This site poses a problem of mixed chemistry: a binder has to satisfy the exposed backbone of a β-strand while covering the nonpolar side chains beside it, which lie among polar and charged ones. The target is a pyridoxamine 5'-phosphate oxidase family protein from a Candidatus Bathyarchaeota archaeon. All structures here are modelled, and each effect on binding is judged from the computed interface, with nothing measured.

Target sequence: MCAEDMSLADVERFLCYARVGRLGVVLKNGTPYVVPAGFGYSDCKVFFHTCSKGLKIDALRRNANVRFEVDEALSDASMFKSVILFSKAEIISDKEEMIPYLQKLIDKYCVSENFDAYMNKPGRNREKELEAVRIVTITPSKVTSKKYVL

Starting binder, an 80-residue miniprotein: SFEEKFIKFLNQQDYESMKELLEKKVKKLLKEGYSRRETLEILKEIFESNGIEFFILNYDSLIFAVRNGGKYWFFSFGNV

Modelled complex:
Amino acid sequence: MCAEDMSLADVERFLCYARVGRLGVVLKNGTPYVVPAGFGYSDCKVFFHTCSKGLKIDALRRNANVRFEVDEALSDASMFKSVILFSKAEIISDKEEMIPYLQKLIDKYCVSENFDAYMNKPGRNREKELEAVRIVTITPSKVTSKKYVL
Amino acid sequence: SFEEKFIKFLNQQDYESMKELLEKKVKKLLKEGYSRRETLEILKEIFESNGIEFFILNYDSLIFAVRNGGKYWFFSFGNV
Repeated sequence: MCAEDMSLADVERFLCYARVGRLGVVLKNGTPYVVPAGFGYSDCKVFFHTCSKGLKIDALRRNANVRFEVDEALSDASMFKSVILFSKAEIISDKEEMIPYLQKLIDKYCVSENFDAYMNKPGRNREKELEAVRIVTITPSKVTSKKYVL
Repeated sequence: SFEEKFIKFLNQQDYESMKELLEKKVKKLLKEGYSRRETLEILKEIFESNGIEFFILNYDSLIFAVRNGGKYWFFSFGNV
């Protein structure tokens, strides 16, 4: 059985409905690091939020070269498809610039716990919470894909 | 020619050279008075007349892709 390349329309449709991908970054010692990320897709770019501190964000600041992979397989293995985005990631820390992305992620991903409900909890500070997050955007330079159906 | 240079870089999979060449072409067409829409339509005609599939993804942000060997190469010049 041979896998086939996906059409561009199918790639974009898949990125719109898929919810979780895998981010590959390069660590300081040159080795790979791979983590899952809940993501959104619009305007030909993938985006997700992450903590403003930690291994992932530090690695991205040192080396913006990333791979972002999204796949789907049916439980009976009757269908498989995957997409890999090749990119240099960008980090958004400006609060006004982040808010539209955060809202899109809330709309897609956090139905049961909205942004307003989270920010109304005792001891929360909207400005401090926004300081604790970053938006990472992945605008692809190259996209590869595979799909097969039994 | 522009086409010959692009095809050379595409065969070499040299994204940065392709991007640089395209940026110069886009800037030139905009300077000549073409709109962003007209600029992408001109590029589409050039590429497709040379057997390269060209996909316009966003006229206002100047986002497009070309297909080669089953792979898509994306370009964005919204800041030009």

The binder's third strand pairs with the target's, F72's eventual partners aside, through backbone hydrogen bonds from Y72 to target V143 and from F74 to target S141. Binder F55, Y72 and F74 gather around target L8, while binder L57 and I63 cover target C44. Each mutant is built on the running best and compared with it, and substitutions always refer to the binder.

With Y15→Q/G70→K, predicted affinity is lower. Y15, in the second helix, rests against target S141, and G70, in a loop, only grazes target D5. The mutant cannot be placed on the target reliably, so either the lost ring or the new bulk in the loop could be responsible.

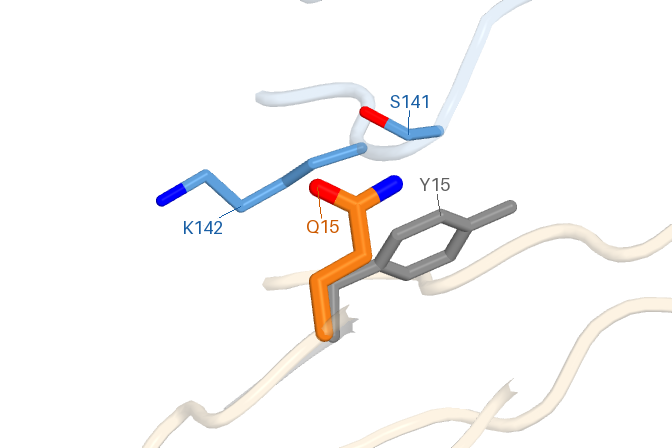
Y15→Q near target S141 and K142, overlaid on the earlier pose, with the old side chain gray, the new one orange and target residues blue. Dashes in these pictures mark polar contacts in a single prediction; some don't hold up in repeat predictions, and the text doesn't count them.

F74→Y increases predicted affinity and becomes the running best. The ring keeps its contacts with target L8, P140 and V143, and the backbone still pairs with S141. Tyrosine also reaches target C44 and forms a hydrogen bond to E12 on the target's helix. Its hydroxyl appears to find a carboxylate partner at the rim of a nonpolar patch.

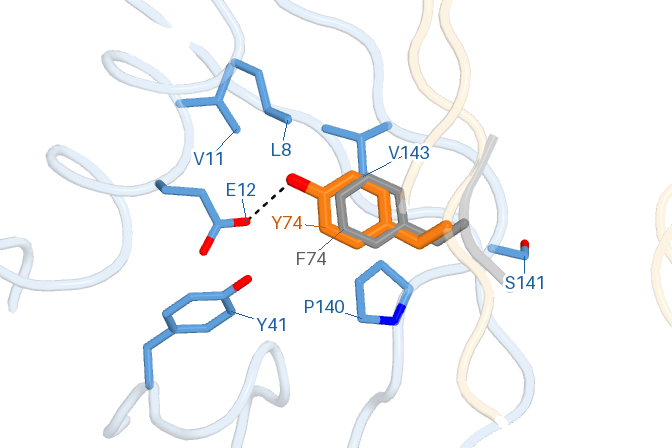
F74→Y among target L8, E12, P140, S141 and V143.

Predicted affinity is higher with Y72→F/S76→H, and both substitutions are carried forward. F72 gives up tyrosine's hydrogen bonding to the backbone of target M6 and L8, but still lies against S7 and L8 and pairs with V143. Farther along the strand, H76 meets target C44 and T139, where serine had no lasting contact. Binder K71 also shifts from target T144 to K142. The hydroxyl at 72 seems dispensable, though neither substitution can be credited alone.

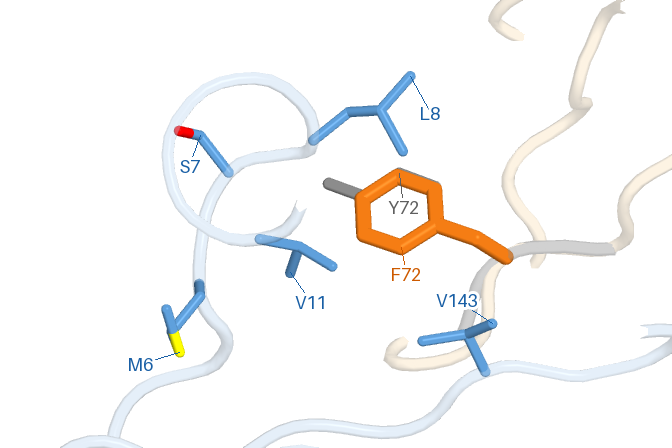
Y72→F beside target M6, S7, L8 and V143.

Q13→E/Y74→E sharply decreases predicted affinity. In the running best, loop residue Q13 hydrogen bonds to target K142 and Y74 to target E12. The mutant yields no dependable complex. Glutamate at 74 would put a negative charge against nonpolar residues and near another carboxylate, a plausible cause, although the effect of E13 is not separated.

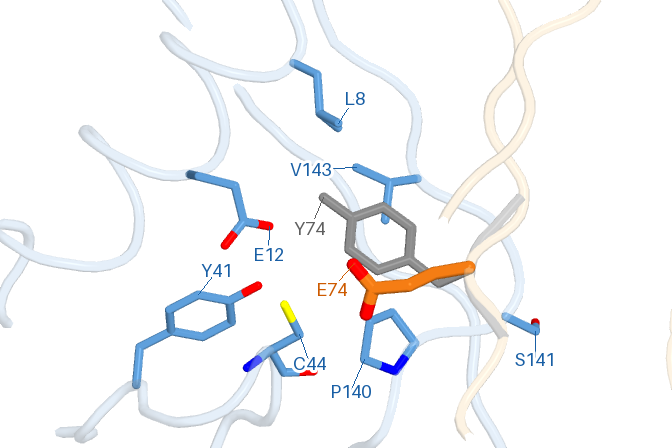
Y74→E near target L8, E12, C44, P140 and V143, overlaid on the earlier pose.

For W73→L, predicted affinity is much lower. Leucine still touches target K142, but binder Q13 loses its hydrogen bond to that lysine, and binder K71 now sits close to its like charge. Tryptophan's broad face may support the lysine side chain, perhaps through a cation–π interaction, in a way leucine cannot.

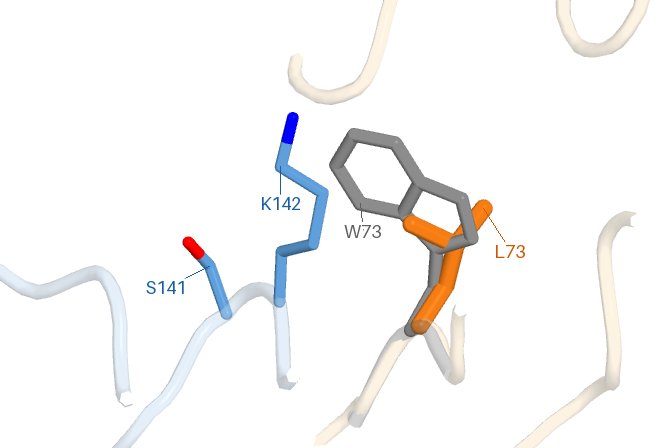
W73→L beside target S141 and K142.

Y74→W also brings a large decrease in predicted affinity. Tryptophan retains the contacts with target L8, C44, P140 and V143 and the backbone pairing, but makes no hydrogen bond to E12. Binder L57 loses touch with target E12, and binder Q13 no longer bonds to target K142. The larger ring probably disturbs the surrounding fit as well as lacking the hydroxyl.

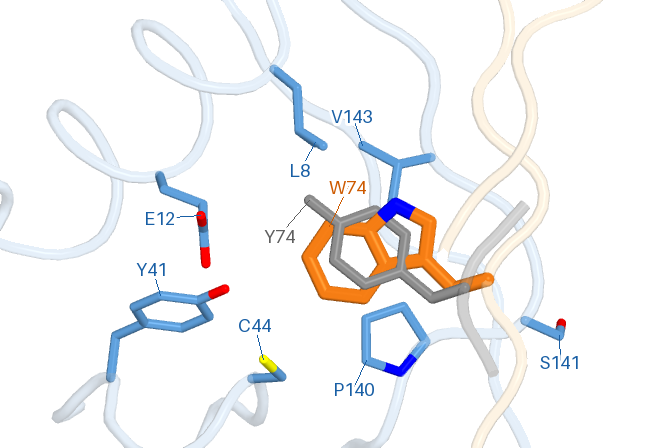
Y74→W among target L8, E12, C44, P140 and V143.

Predicted affinity decreases steeply with I63→M. Isoleucine, on the second strand, lies against target D43 and C44, whereas the methionine mutant has no well-defined binding position. Both residues are nonpolar, so shape may matter: a compact β-branched side chain favors a strand, and methionine is longer and more flexible.

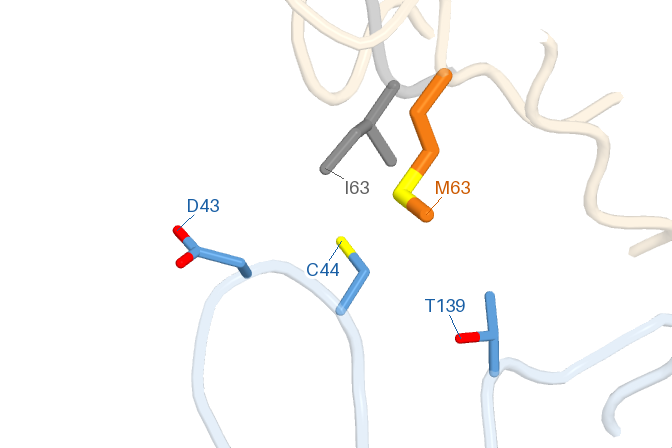
I63→M near target D43, C44 and T139.

R67→W/K71→R leaves predicted affinity far lower. R67, on the second strand, only brushes target D5 and M6, while K71 lies against target K142. The mutant's placement is too uncertain to show new contacts. Arginine keeps a positive charge beside the target's lysine and tryptophan adds a rigid ring, but their effects cannot be separated.

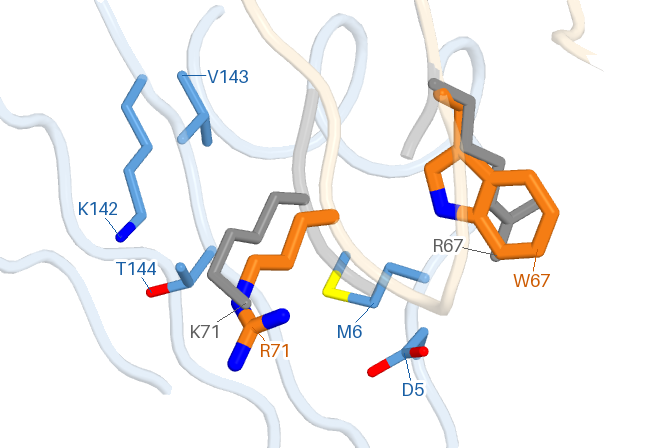
R67→W/K71→R near target D5, M6, K142, V143 and T144.

With D60→E, predicted affinity is essentially unchanged, and the running best stays. Neither acid makes a persistent contact with the target from this loop. The hydrogen bond from binder Q13 to target K142 disappears here too, which suggests that its loss alone does not explain the earlier decreases.

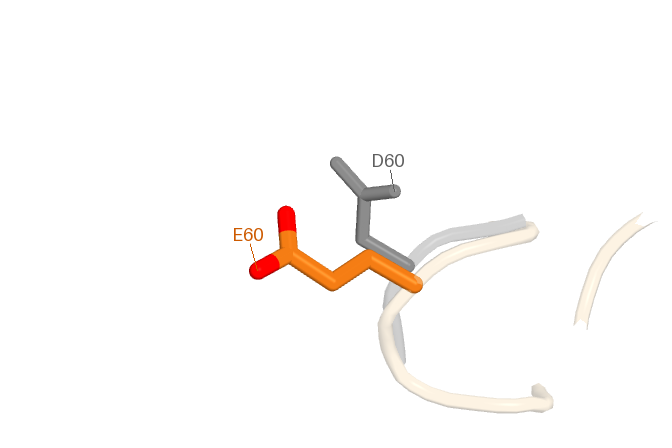
D60→E, with no target residue close enough to draw.

The I63→L/F72→S mutant has much lower predicted affinity. It alters the residue covering target D43 and C44 and removes the ring covering target S7 and L8, and no reliable complex emerges. Serine could leave L8 poorly buried, while leucine moves the branch point at 63. Either or both may contribute.

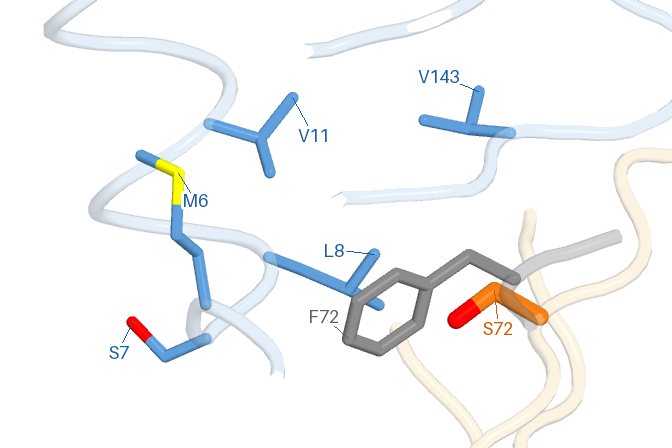
F72→S beside target M6, S7, L8 and V143.

A65→I decreases predicted affinity greatly. Alanine, on the second strand, makes only glancing contact with target L8, which might look like room for a larger nonpolar group. Yet the isoleucine mutant cannot be docked with confidence. The extra bulk may crowd L8 or the binder's own side chains around it.

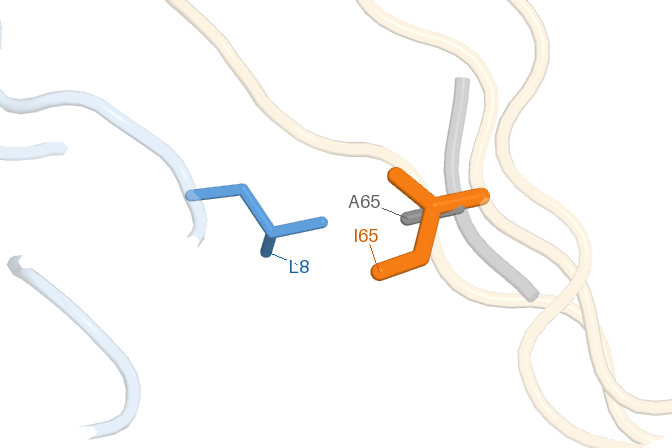
A65→I next to target L8.

Predicted affinity increases with K71→A, making this the running best. Alanine touches target K142, as lysine did, so the gain does not come from a new contact. A likely explanation is that it removes a positive charge from beside the target's lysine while preserving the paired strand.

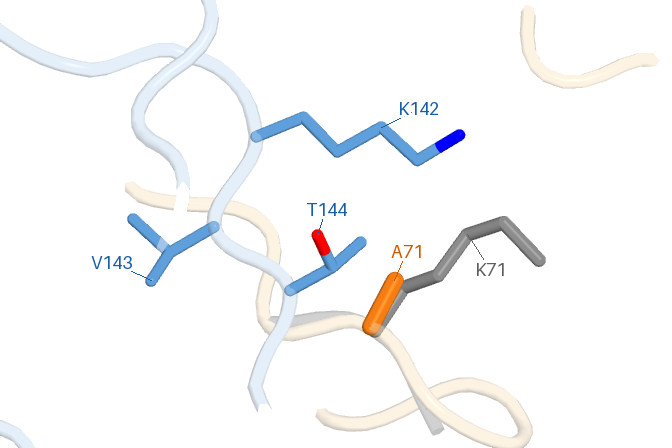
K71→A beside target K142, V143 and T144.

H76→W gives lower predicted affinity. In the running best, histidine touches target T139 and hydrogen bonds to the backbone of target C44. Tryptophan keeps only the T139 contact, and binder I63 loses contact with target D43. The smaller imidazole seems better shaped to reach that backbone.

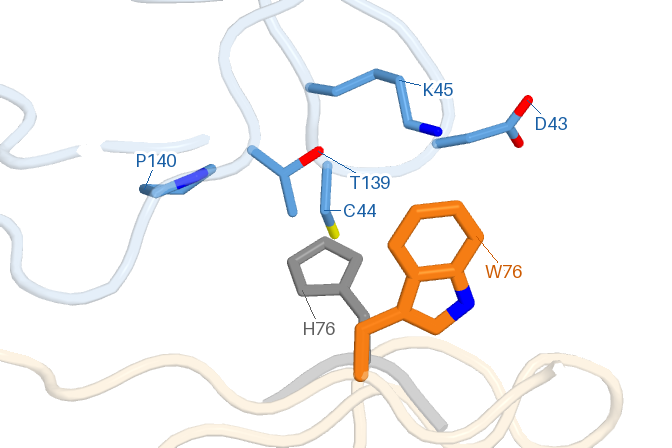
H76→W near target D43, C44, T139 and P140.

After Y15→N/Y74→L, predicted affinity is far lower. N15 scarcely reaches target S141. L74 keeps the strand pairing and touches target P140, S141 and V143, but loses L8, C44 and the hydrogen bond to E12. Binder H76 switches its backbone partner from target C44 to P140, and binder L57 and I63 lose target E12 and D43, respectively. Pairing alone appears insufficient, though the cost cannot be divided between the substitutions.

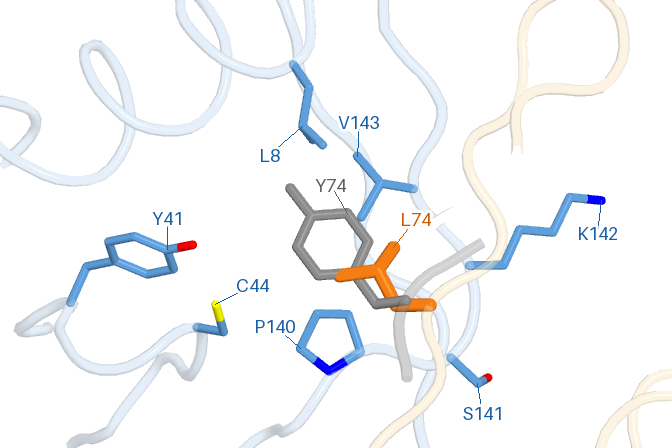
Y74→L among target L8, C44, P140, S141 and V143.

N58→Y leaves predicted affinity about the same and is not kept. On the first strand, asparagine just reaches target D43, whereas tyrosine lies against both D43 and C44. The added contact brings no evident benefit, and the structure does not show why.

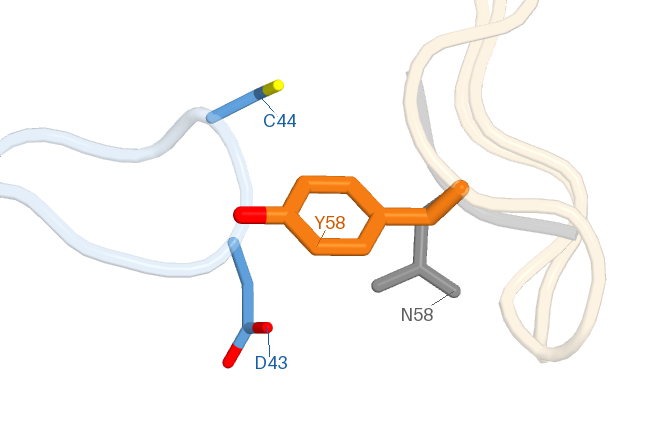
N58→Y beside target D43 and C44.

Predicted affinity is much lower for Q13→A/R67→M. Alanine cannot make glutamine's hydrogen bond to target K142, and methionine removes a positive charge near target D5. No trustworthy arrangement of the complex results. The Q13 bond was lost without cost in D60→E and R67's contacts are faint, so the contacts do not readily explain so large a decrease.

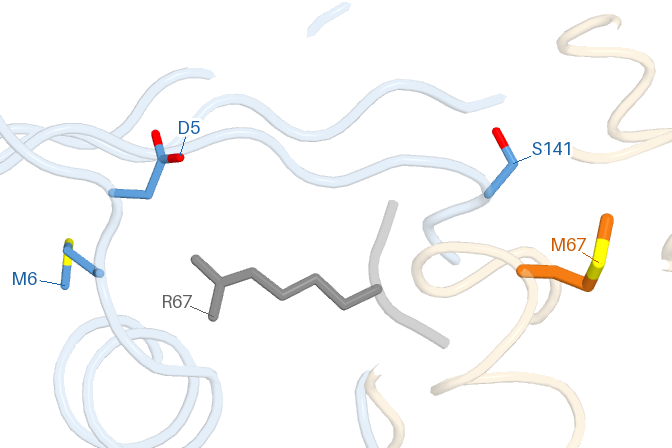
R67→M near target D5, M6 and S141, overlaid on the earlier pose.

The reversion Y74→F decreases predicted affinity. Phenylalanine still covers target L8, P140 and V143 and pairs with S141, but loses the E12 hydrogen bond and the C44 contact. Binder L57, I63 and H76 also lose interactions with target E12, D43 and the C44 backbone, respectively. Since only the hydroxyl is removed, it probably helps seat this whole part of the interface.

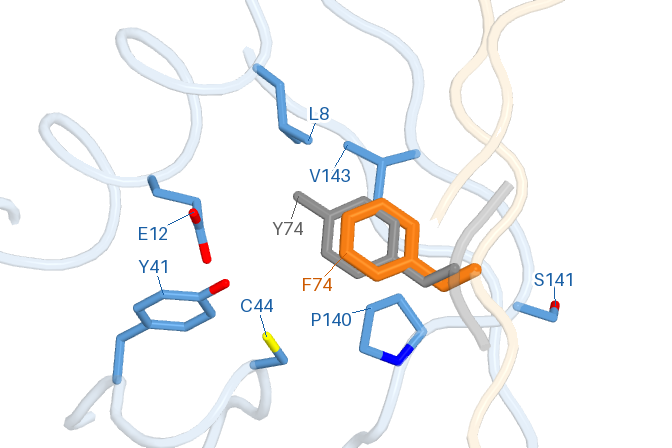
Y74→F among target L8, E12, C44, P140 and V143.

With G70→Q, predicted affinity decreases sharply. Glycine lightly touches target D5, V143, T144 and S145 from the loop leading into the paired strand, and the mutant has no convincing bound position. There may be no room for a side chain, or the turn may need backbone angles that favor glycine. Either would also fit the earlier mutant containing G70→K.

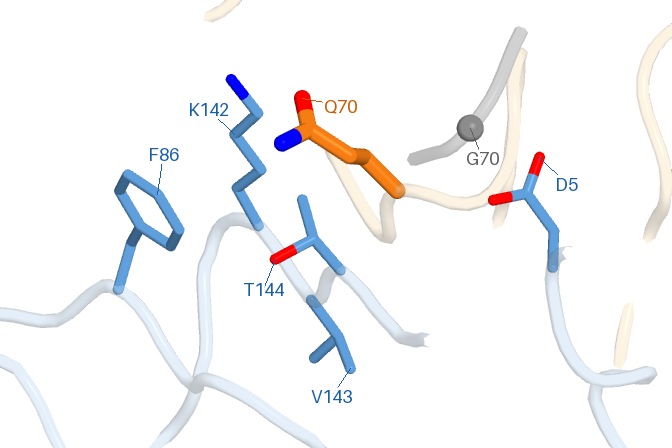
G70→Q near target D5, K142, V143 and T144, overlaid on the earlier pose.

I63→T/R67→P has lower predicted affinity. Threonine keeps contact with target C44 but not D43, and proline loses arginine's faint contact with target D5 and M6. Binder N58 gains a hydrogen bond to target D43, while binder H76 loses its bond to the target C44 backbone. Threonine preserves β-branching with less nonpolar surface, and proline can distort a strand, so both are plausible contributors.

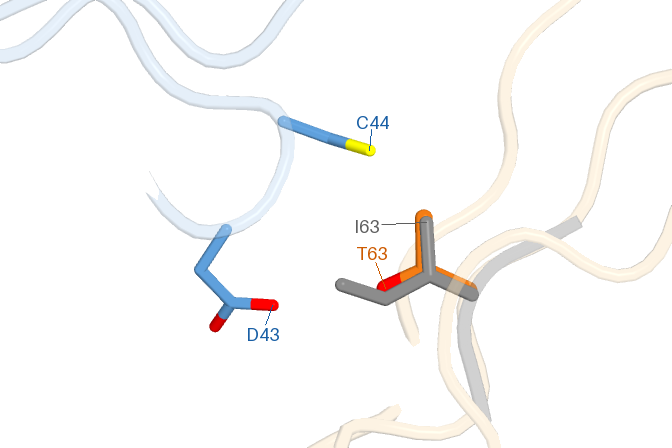
I63→T beside target D43 and C44.

The best design overall carries K71→A/Y72→F/F74→Y/S76→H, all on the third strand. Its predicted affinity is far higher than that of the starting binder, and its interface is modelled with confidence.

Final binder: SFEEKFIKFLNQQDYESMKELLEKKVKKLLKEGYSRRETLEILKEIFESNGIEFFILNYDSLIFAVRNGGAFWYFHFGNV

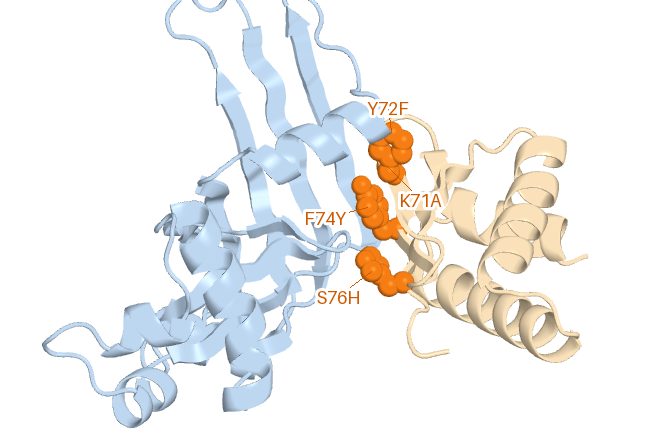
The final complex, with the target pale blue, the binder pale orange and the side chains that differ from the start as orange spheres.

The predictions favor a binder strand that pairs with target S141 and V143 and carries well-fitted aromatic side chains. The clearest preference is tyrosine at binder position 74, covering target L8, C44, P140 and V143 while hydrogen bonding to E12. Phenylalanine is less favorable there, and tryptophan much less. Facing target K142, the predictions favor tryptophan at 73 and a small, uncharged residue at 71. The best design also has phenylalanine at 72 against target L8, and histidine at 76 reaching the target C44 backbone, although those substitutions were introduced together.

Around that strand, the favored design keeps binder F55 and L57 against target L8, isoleucine at 63 against target C44, alanine at 65 and glycine at 70. Binder Q13, Y15 and R67 were changed only in double mutants, so keeping them is a precaution. Positions 58 and 60 each tolerate the substitution tried. The predictions argue against positive charge beside target K142, loss of the aromatic ring at 73 or 74, and added bulk at 65, 70 or 76.